The target is bacterial L29, a protein of the large (50S) ribosomal subunit. The site spans two of its helices and the loop between them, and a 93-residue minibinder lies against it. All the structures here are computed, and every gain, loss or tie is likewise an estimate rather than a measurement.

Target sequence: MAGEFEDIKARLEAIEEEMADLAITRLRESIDAGGTEIPVDEKRLTRARRSIVKAIQLLEEPNSREAYDD

Starting binder: SNPTEEQKAEMKVLLKRMEKALIQLRAKIKKEENRDLIAIVIGIIRQGIADPKELGNQEFKNVFDIFVVLADNLGMDEELLEELEAEYEEIMQ

Co-folded model of the target and the binder:
């Protein structure tokens, strides 16, 4: 079972990391430009990323644990 | 926007909790660029704490939104973030 879902899990992990990196980059750019208000869709996209994290967790082996990460 | 004095006091309490949470998060983050960004947002939060008469409802919302995006995407504990979001909603209702 683990082998046939490992590729799917890896692709989701890459997508999740890309979404988090983009969100952080957009936040930094907004702050650097003097903006005090984030775009309306940033919170929705953050919730979308959380859903991907939950999907990844469902594909993990038992006993796996996630640490805080950048 | 014109928060009441009670709302301003509650905003200050939440800002202090947000600051403490970000200090703890930063201690766990390895990438220097992300550590630097957390420090910048801590600074923004500290300005709100220090000068609450300038903190209107929109300015408080802006600071909180920045905090949520940063904290969630850098992996802050989900239960802690949910607690802080619930407190924010109670203040702003």
């Amino acid at each position: 079972m683990a082998g046939e879902f490992e590729d799917i899990k890896a692709r989701l992990e890459a997508i999740e990391e890309e979404m988090a990196d983009l969100a952080i980059t957009r936040l930094r750019e907004s702050i650097d430009a003097g903006g005090t208000e984030i775009p309306v869709d940033e919170k929705r996209l953050t919730r979308a990323r959380r859903s991907i994290v939950k999907a990844i967790q469902l594909l993990e082996e038992p006993n796996s644990r996630e640490a805080y990460d950048d | 926007s014109n928060p009441t004095e009670e709302q301003k006091a509650e905003m200050k309490v939440l800002l202090k909790r947000m600051e403490k949470a970000l200090i703890q998060l930063r201690a766990k983050i390895k990438k220097e660029e992300n550590r630097d960004l957390i420090a910048i947002v801590i600074g923004i939060i500290r300005q709100g704490i220090a000068d609450p008469k300038e903190l209107g409802n929109q300015e408080f919302k802006n600071v909180f939104d920045i905090f949520v995006v940063l904290a969630d995407n850098l992996g802050m504990d989900e239960e802690l973030l949910e607690e802080l979001e619930a407190e924010y909603e109670e203040i702003m209702q």

The binder's third helix makes most of the initial contacts, running from the target's loop at Thr36 to Ile38, past Leu27 and Ile24, to Arg49 and Arg50. Its second helix meets target Arg28. This design is the current lead as we begin, and mutations are always in the binder.

## Round 1: Leu70

Phenylalanine goes in place of Leu70, which rests on target Leu27. As long as it is included, the binder is predicted to fall far behind the current lead. The ring reaches target Ile24 as well as Leu27, but is probably too bulky to sit comfortably between the helices.

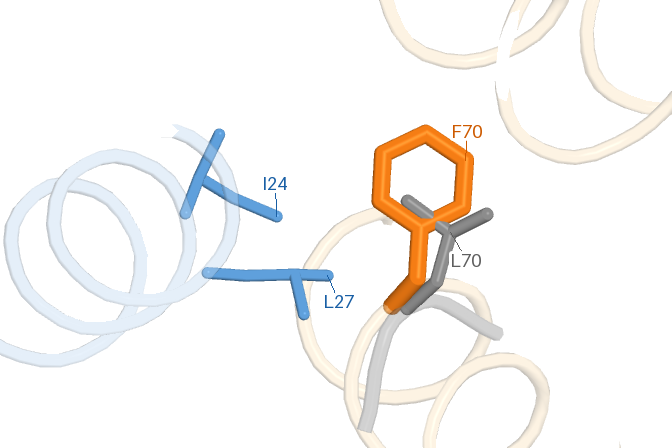
Phenylalanine in place of Leu70 near Ile24 and Leu27, with the old side chain gray, the new one orange and target residues blue. In every panel, a dashed line is a polar contact in that particular model; the description keeps to bonds found in a majority of the models.

## Round 2: Ile40

Lysine goes in place of Ile40, a second-helix residue that only grazes target Ile31. In this variant, predicted recognition of the target is better, and it becomes the current lead. Lys40 forms a salt bridge with target Asp32, apparently turning an underused position into a useful charge pair.

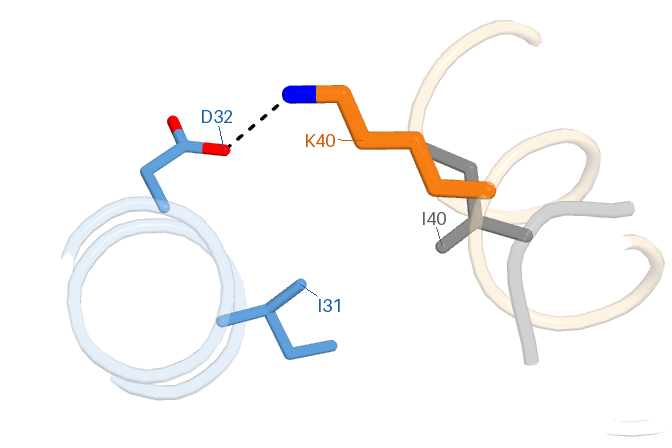
Lysine in place of Ile40, with target Ile31 and Asp32.

## Round 3: Ile66

Next is glutamate in place of Ile66, another neighbor of target Leu27. When this is modeled, the complex is strongly destabilized. Glu66 touches target Leu27 and Ile38, so the likely cost is burying a carboxylate among hydrocarbon side chains with no countercharge.

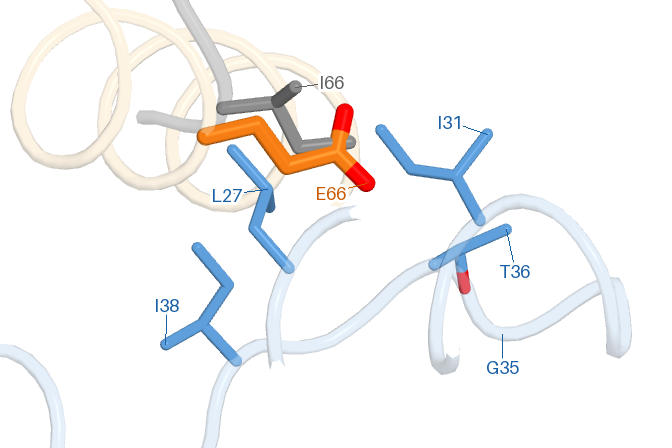
Glutamate in place of Ile66, with target Leu27, Ile31, Thr36 and Ile38.

## Round 4: Val69

Threonine goes in place of Val69, which lies against target Ile38. No real effect on affinity is expected, and valine stays. Thr69 leans toward target Glu42, while binder Ile66 picks up Ile38. Threonine has nearly valine's shape, which may be why it passes.

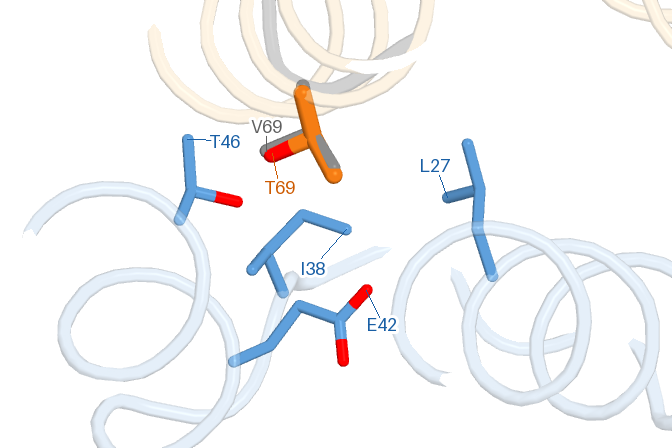
Threonine in place of Val69, with target Leu27, Ile38, Glu42 and Thr46.

## Round 5: Val69

Now we put leucine in place of Val69, the same neighbor of target Ile38. With it, the binder is predicted to underperform the current lead. Leu69 touches more of the target, namely Ala23, Leu27, Ile38 and Glu42, yet fit seems to matter more than reach. Valine and threonine branch at the beta carbon, next to the backbone, whereas leucine branches farther out.

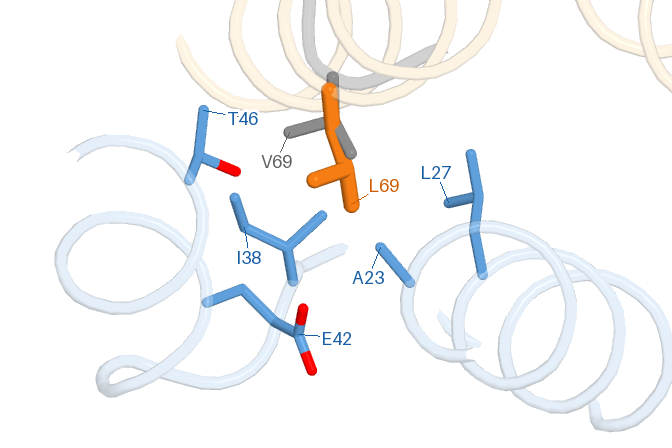
Leucine in place of Val69, with target Ala23, Leu27, Ile38 and Glu42.

## Round 6: Leu70

Tyrosine goes in place of Leu70, on target Leu27. Predicted recognition is much poorer in this variant. The complex cannot be modeled reliably enough to read its contacts, though the result agrees with the idea that a ring is too large here.

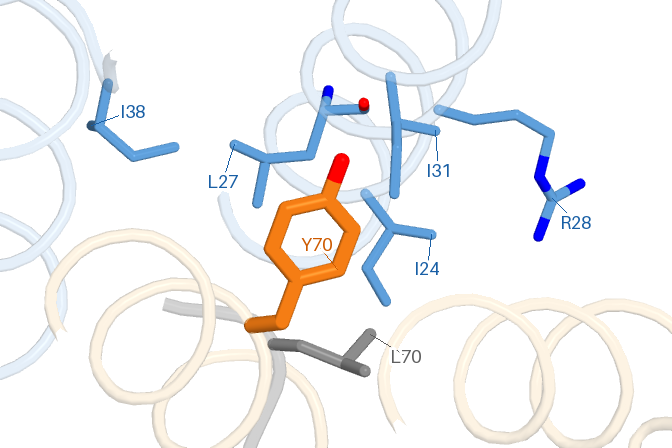
Tyrosine in place of Leu70, with target Ile24, Leu27, Arg28 and Ile31.

## Round 7: Leu70

We try glutamine in place of Leu70, again facing target Leu27. The modeled complex is heavily destabilized. Gln70 keeps that contact, but its amide finds no hydrogen-bond partner on the target. Taken with the aromatics, this suggests the position needs both moderate size and a nonpolar surface.

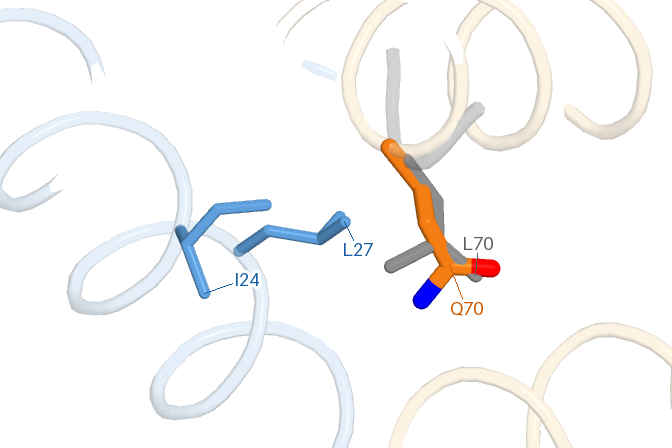
Glutamine in place of Leu70, with target Ile24 and Leu27.

## Round 8: Glu33, Ile66 and Leu74

This round combines aspartate in place of Glu33, threonine in place of Ile66 and phenylalanine in place of Leu74. The old residues touch target Arg28, Leu27 and Ile24, respectively. The expected effect on affinity is negligible, and none is kept. Asp33 hardly reaches Arg28, while Thr66 and Phe74 retain their partners. Each may be tolerated, or gains and losses may cancel.

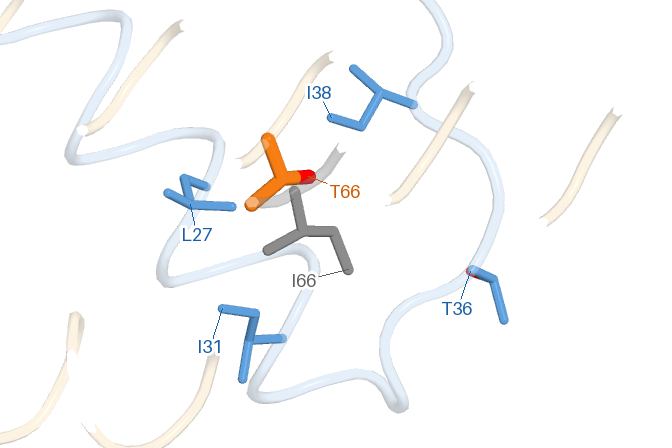
Threonine in place of Ile66, with target Leu27, Ile31, Thr36 and Ile38.

## Round 9: Glu32, Val69 and Asp72

Here we have proline in place of Glu32, isoleucine in place of Val69 and serine in place of Asp72. Binder Glu32 has no persistent target contact, Val69 touches target Ile38, and Asp72 forms salt bridges with target Arg49 and Arg50. With all three included, the binder is predicted to outbind the current lead, and replaces it.

Ile69 spans target Leu27, Ile38, Glu42 and Lys43, extending the packing while keeping the beta branch. Ser72 gives up the salt bridges but keeps a backbone hydrogen bond to Arg49 and adds another hydrogen bond to it. On the binder's fourth helix, Glu78 now pairs with Arg50 and Leu81 leans on it. Pro32 makes no lasting contact. These changes are plausible contributors, but no single mutation can take the credit.

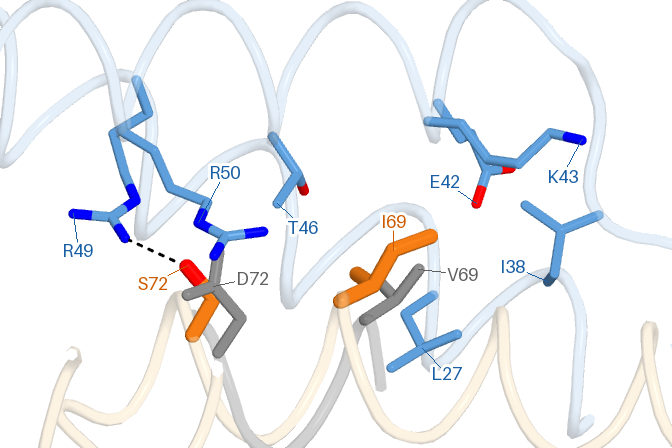
Isoleucine in place of Val69 and serine in place of Asp72, with target Leu27, Ile38, Glu42, Lys43, Arg49 and Arg50.

## Round 10: Glu78

Proline goes in place of Glu78, the salt-bridge partner of target Arg50. Predicted recognition is intact, and the current lead stands. Pro78 has no stable hold on the target, so that bridge seems dispensable, perhaps because exposed charges are already well solvated.

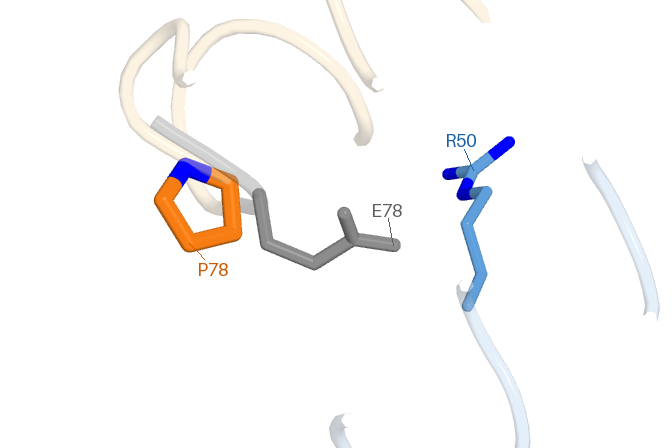
Proline in place of Glu78, with target Arg50.

## Round 11: Asn73

Tyrosine goes in place of Asn73, which nestles against target Ala20, Ala23, Ile24 and Arg49 and hydrogen-bonds to Thr46 and Arg49. When this is modeled, the complex is greatly destabilized. Tyr73 keeps the Thr46 bond but not the one to Arg49, and binder Asn62 loses its bond to the target's Thr36 backbone. The ring probably shifts the whole helix.

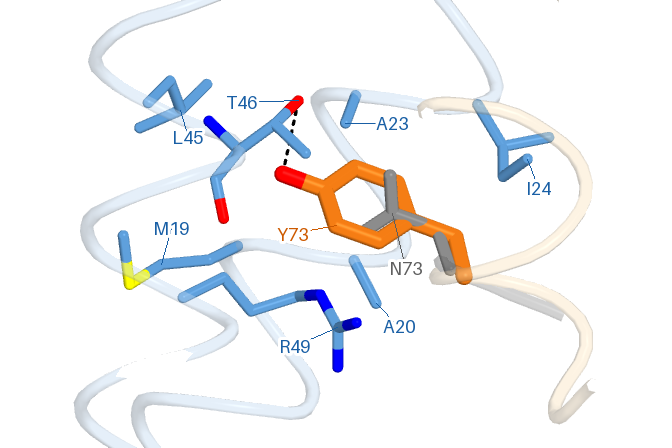
Tyrosine in place of Asn73, with target Ala20, Ala23, Ile24, Thr46 and Arg49.

## Round 12: Ile69

Next comes leucine in place of Ile69, which contacts target Leu27, Ile38, Glu42 and Lys43. The predicted effect on affinity is detrimental. Leu69 reaches toward target Ala23 and lets go of Glu42 and Lys43. As the two residues are isomers, this again points to the position of the branch.

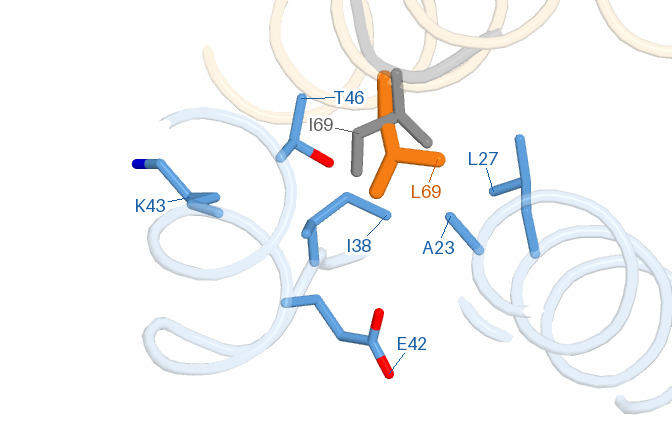
Leucine in place of Ile69, with target Ala23, Leu27, Ile38, Glu42 and Lys43.

## Round 13: Leu37

Valine goes in place of Leu37, which lies along target Arg28. While it is included, the binder is expected to trail the current lead. Val37 still touches Arg28, but binder Asn34 loses its hydrogen bond to that arginine. The shorter side chain may support Arg28 less well.

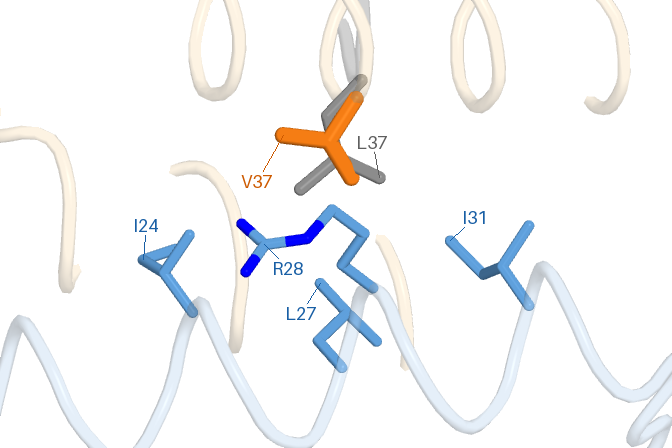
Valine in place of Leu37, with target Ile24, Leu27, Arg28 and Ile31.

## Round 14: Asn73

We put glutamine in place of Asn73, the hydrogen-bond partner of target Thr46 and Arg49. Recognition is predicted to be far poorer. Gln73 makes both bonds, but leaves target Ala20, and binder Ser72 loses a bond to Arg49. The amide alone is evidently not enough, and one extra methylene probably upsets the spacing.

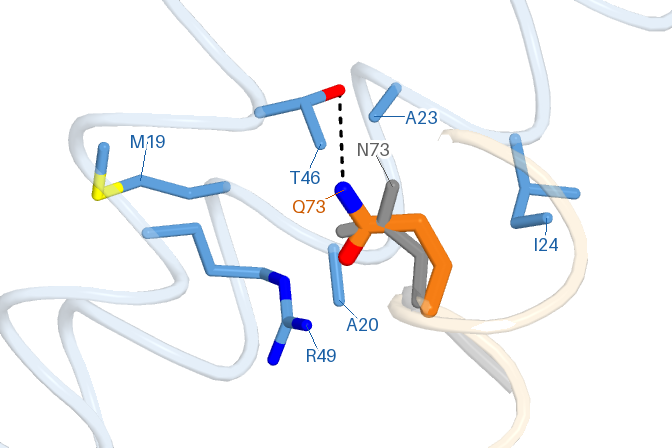
Glutamine in place of Asn73, with target Ala20, Ala23, Ile24, Thr46 and Arg49.

## Round 15: Val68

Tyrosine goes in place of Val68, which just brushes target Thr46 and Arg50. In the model, the complex is destabilized. Tyr68 packs against both and hydrogen-bonds to Arg50, but binder Ser72 and Leu81 lose their packing on that arginine. The new contact seems to displace more useful ones.

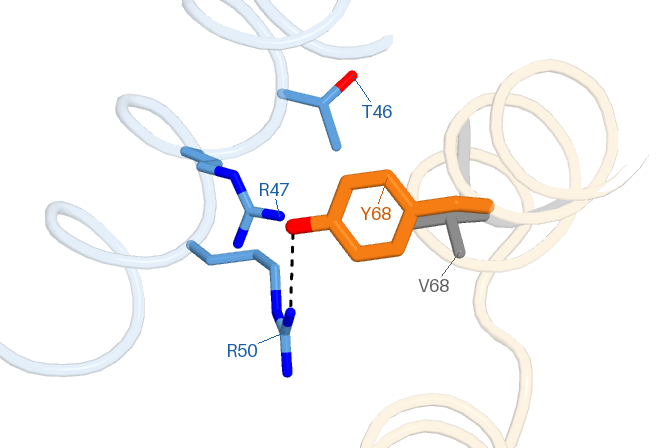
Tyrosine in place of Val68, with target Thr46, Arg47 and Arg50.

## Round 16: Lys61, Ile66 and Val68

This round brings glutamine in place of Lys61, valine in place of Ile66 and glutamate in place of Val68. Lys61 sits near the like charge of target Lys43, Ile66 covers target Leu27 and Ile38, and Val68 skims target Thr46 and Arg50. The expected effect on affinity is unfavorable. Gln61 removes the charge repulsion, Val66 keeps both partners and Glu68 forms a salt bridge with Arg50, so the contacts offer no clear explanation.

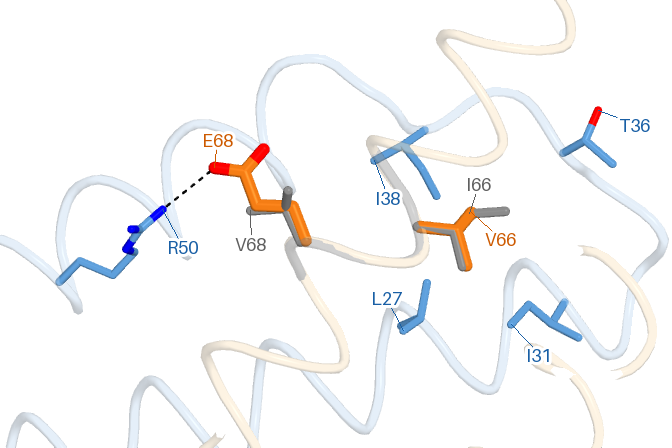
Valine in place of Ile66 and glutamate in place of Val68, with target Leu27, Ile38 and Arg50.

## Round 17: Ile69

Lysine goes in place of Ile69, amid target Leu27, Ile38, Glu42 and Lys43. With it included, the binder is predicted to underperform the current lead badly. Lys69 forms a salt bridge with Glu42, but binder Asn73 loses its bond to target Thr46. The charge pair probably cannot repay putting a long, charged side chain into a largely nonpolar space.

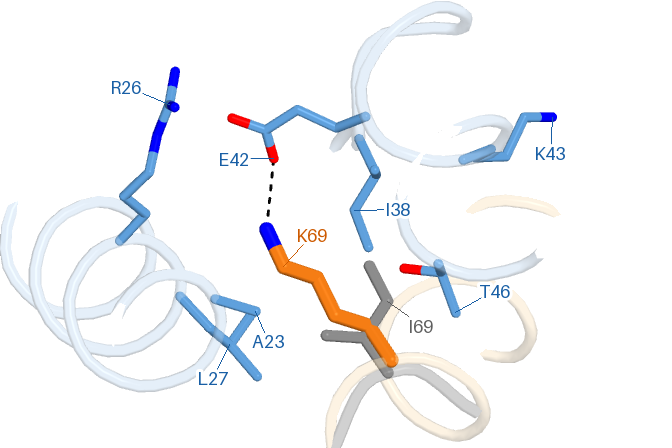
Lysine in place of Ile69, with target Ala23, Leu27, Ile38, Glu42 and Thr46.

## Round 18: Asn62, Asn73 and Leu74

We combine aspartate in place of Asn62, leucine in place of Asn73 and phenylalanine in place of Leu74. On the target, Asn62 hydrogen-bonds to the Thr36 backbone, Asn73 bonds to Thr46 and Arg49, and Leu74 touches Ile24. Predicted recognition is much poorer in this variant. Phe74 stays on Ile24, but Asp62 and Leu73 make none of those hydrogen bonds. Their loss is a likely cause, though the mutations cannot be separated.

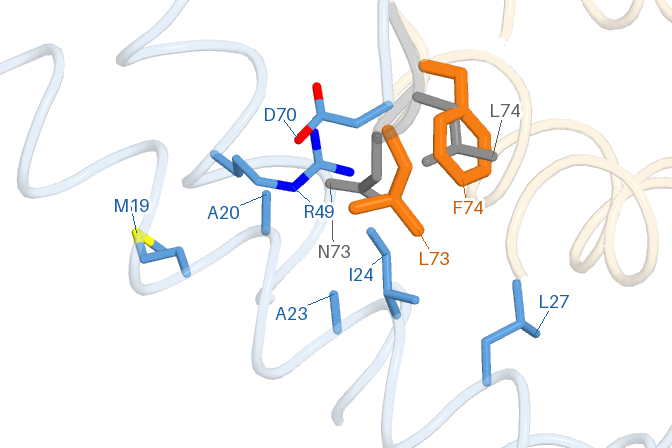
Leucine in place of Asn73 and phenylalanine in place of Leu74, with target Ala20, Ala23, Ile24 and Arg49.

## Round 19: Ile66, Ile69 and Leu70

Tryptophan goes in place of Ile66, histidine in place of Ile69 and aspartate in place of Leu70. All three old residues touch target Leu27, and the isoleucines also share Ile38. When these are modeled, the complex is severely destabilized. Trp66 spreads to target Ser30 and Ile31 and bonds to the Thr36 backbone, His69 bonds to target Thr46, and Asp70 sits against Leu27. Disrupting the aliphatic cluster probably outweighs the new bonds, but no one mutation can be blamed.

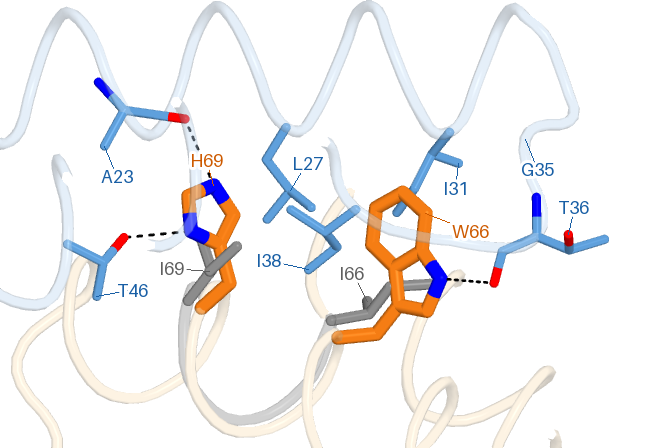
Tryptophan in place of Ile66 and histidine in place of Ile69, with target Leu27, Ile31, Thr36, Ile38 and Thr46.

## What the target wants

The best design is the one from round 9, carrying Pro32, Lys40, Ile69 and Ser72. It is predicted to bind far better than the start, and its interface is modeled with confidence.

Final binder: SNPTEEQKAEMKVLLKRMEKALIQLRAKIKKPENRDLIAKVIGIIRQGIADPKELGNQEFKNVFDIFVILASNLGMDEELLEELEAEYEEIMQ

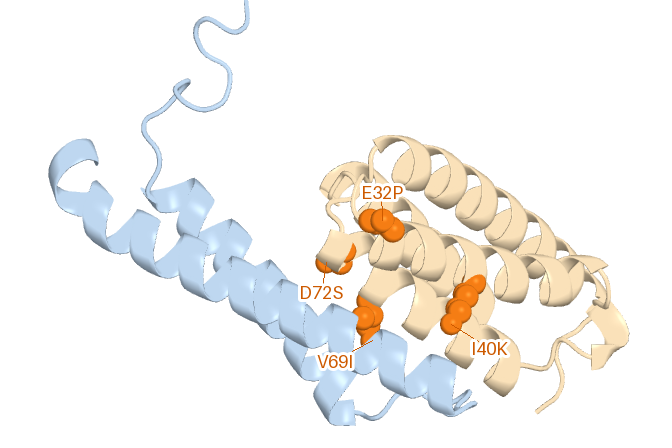
The final complex, with the target pale blue, the binder pale orange and side chains that differ from the start as orange spheres.

The predictions favor a compact aliphatic cluster over target Leu27 and Ile38: isoleucine at binder position 66, a beta-branched residue at 69 and leucine at 70. Beside it they favor Asn73, short enough to fit against target Ala20 and Ala23 while bonding to Thr46 and Arg49.

Around that core, they favor Lys40 opposite target Asp32 and Leu37 along target Arg28. The best design also has Asn62 bonded to the target's loop and Ser72 bonded to target Arg49, though neither is tested alone. Salt bridges to target Arg50 appear optional.

The predictions argue against charges in the cluster, rings or glutamine at 70 and 73, leucine at 69 and tyrosine at 68. On this surface, an added contact is not expected to help if it disturbs the close fit around it.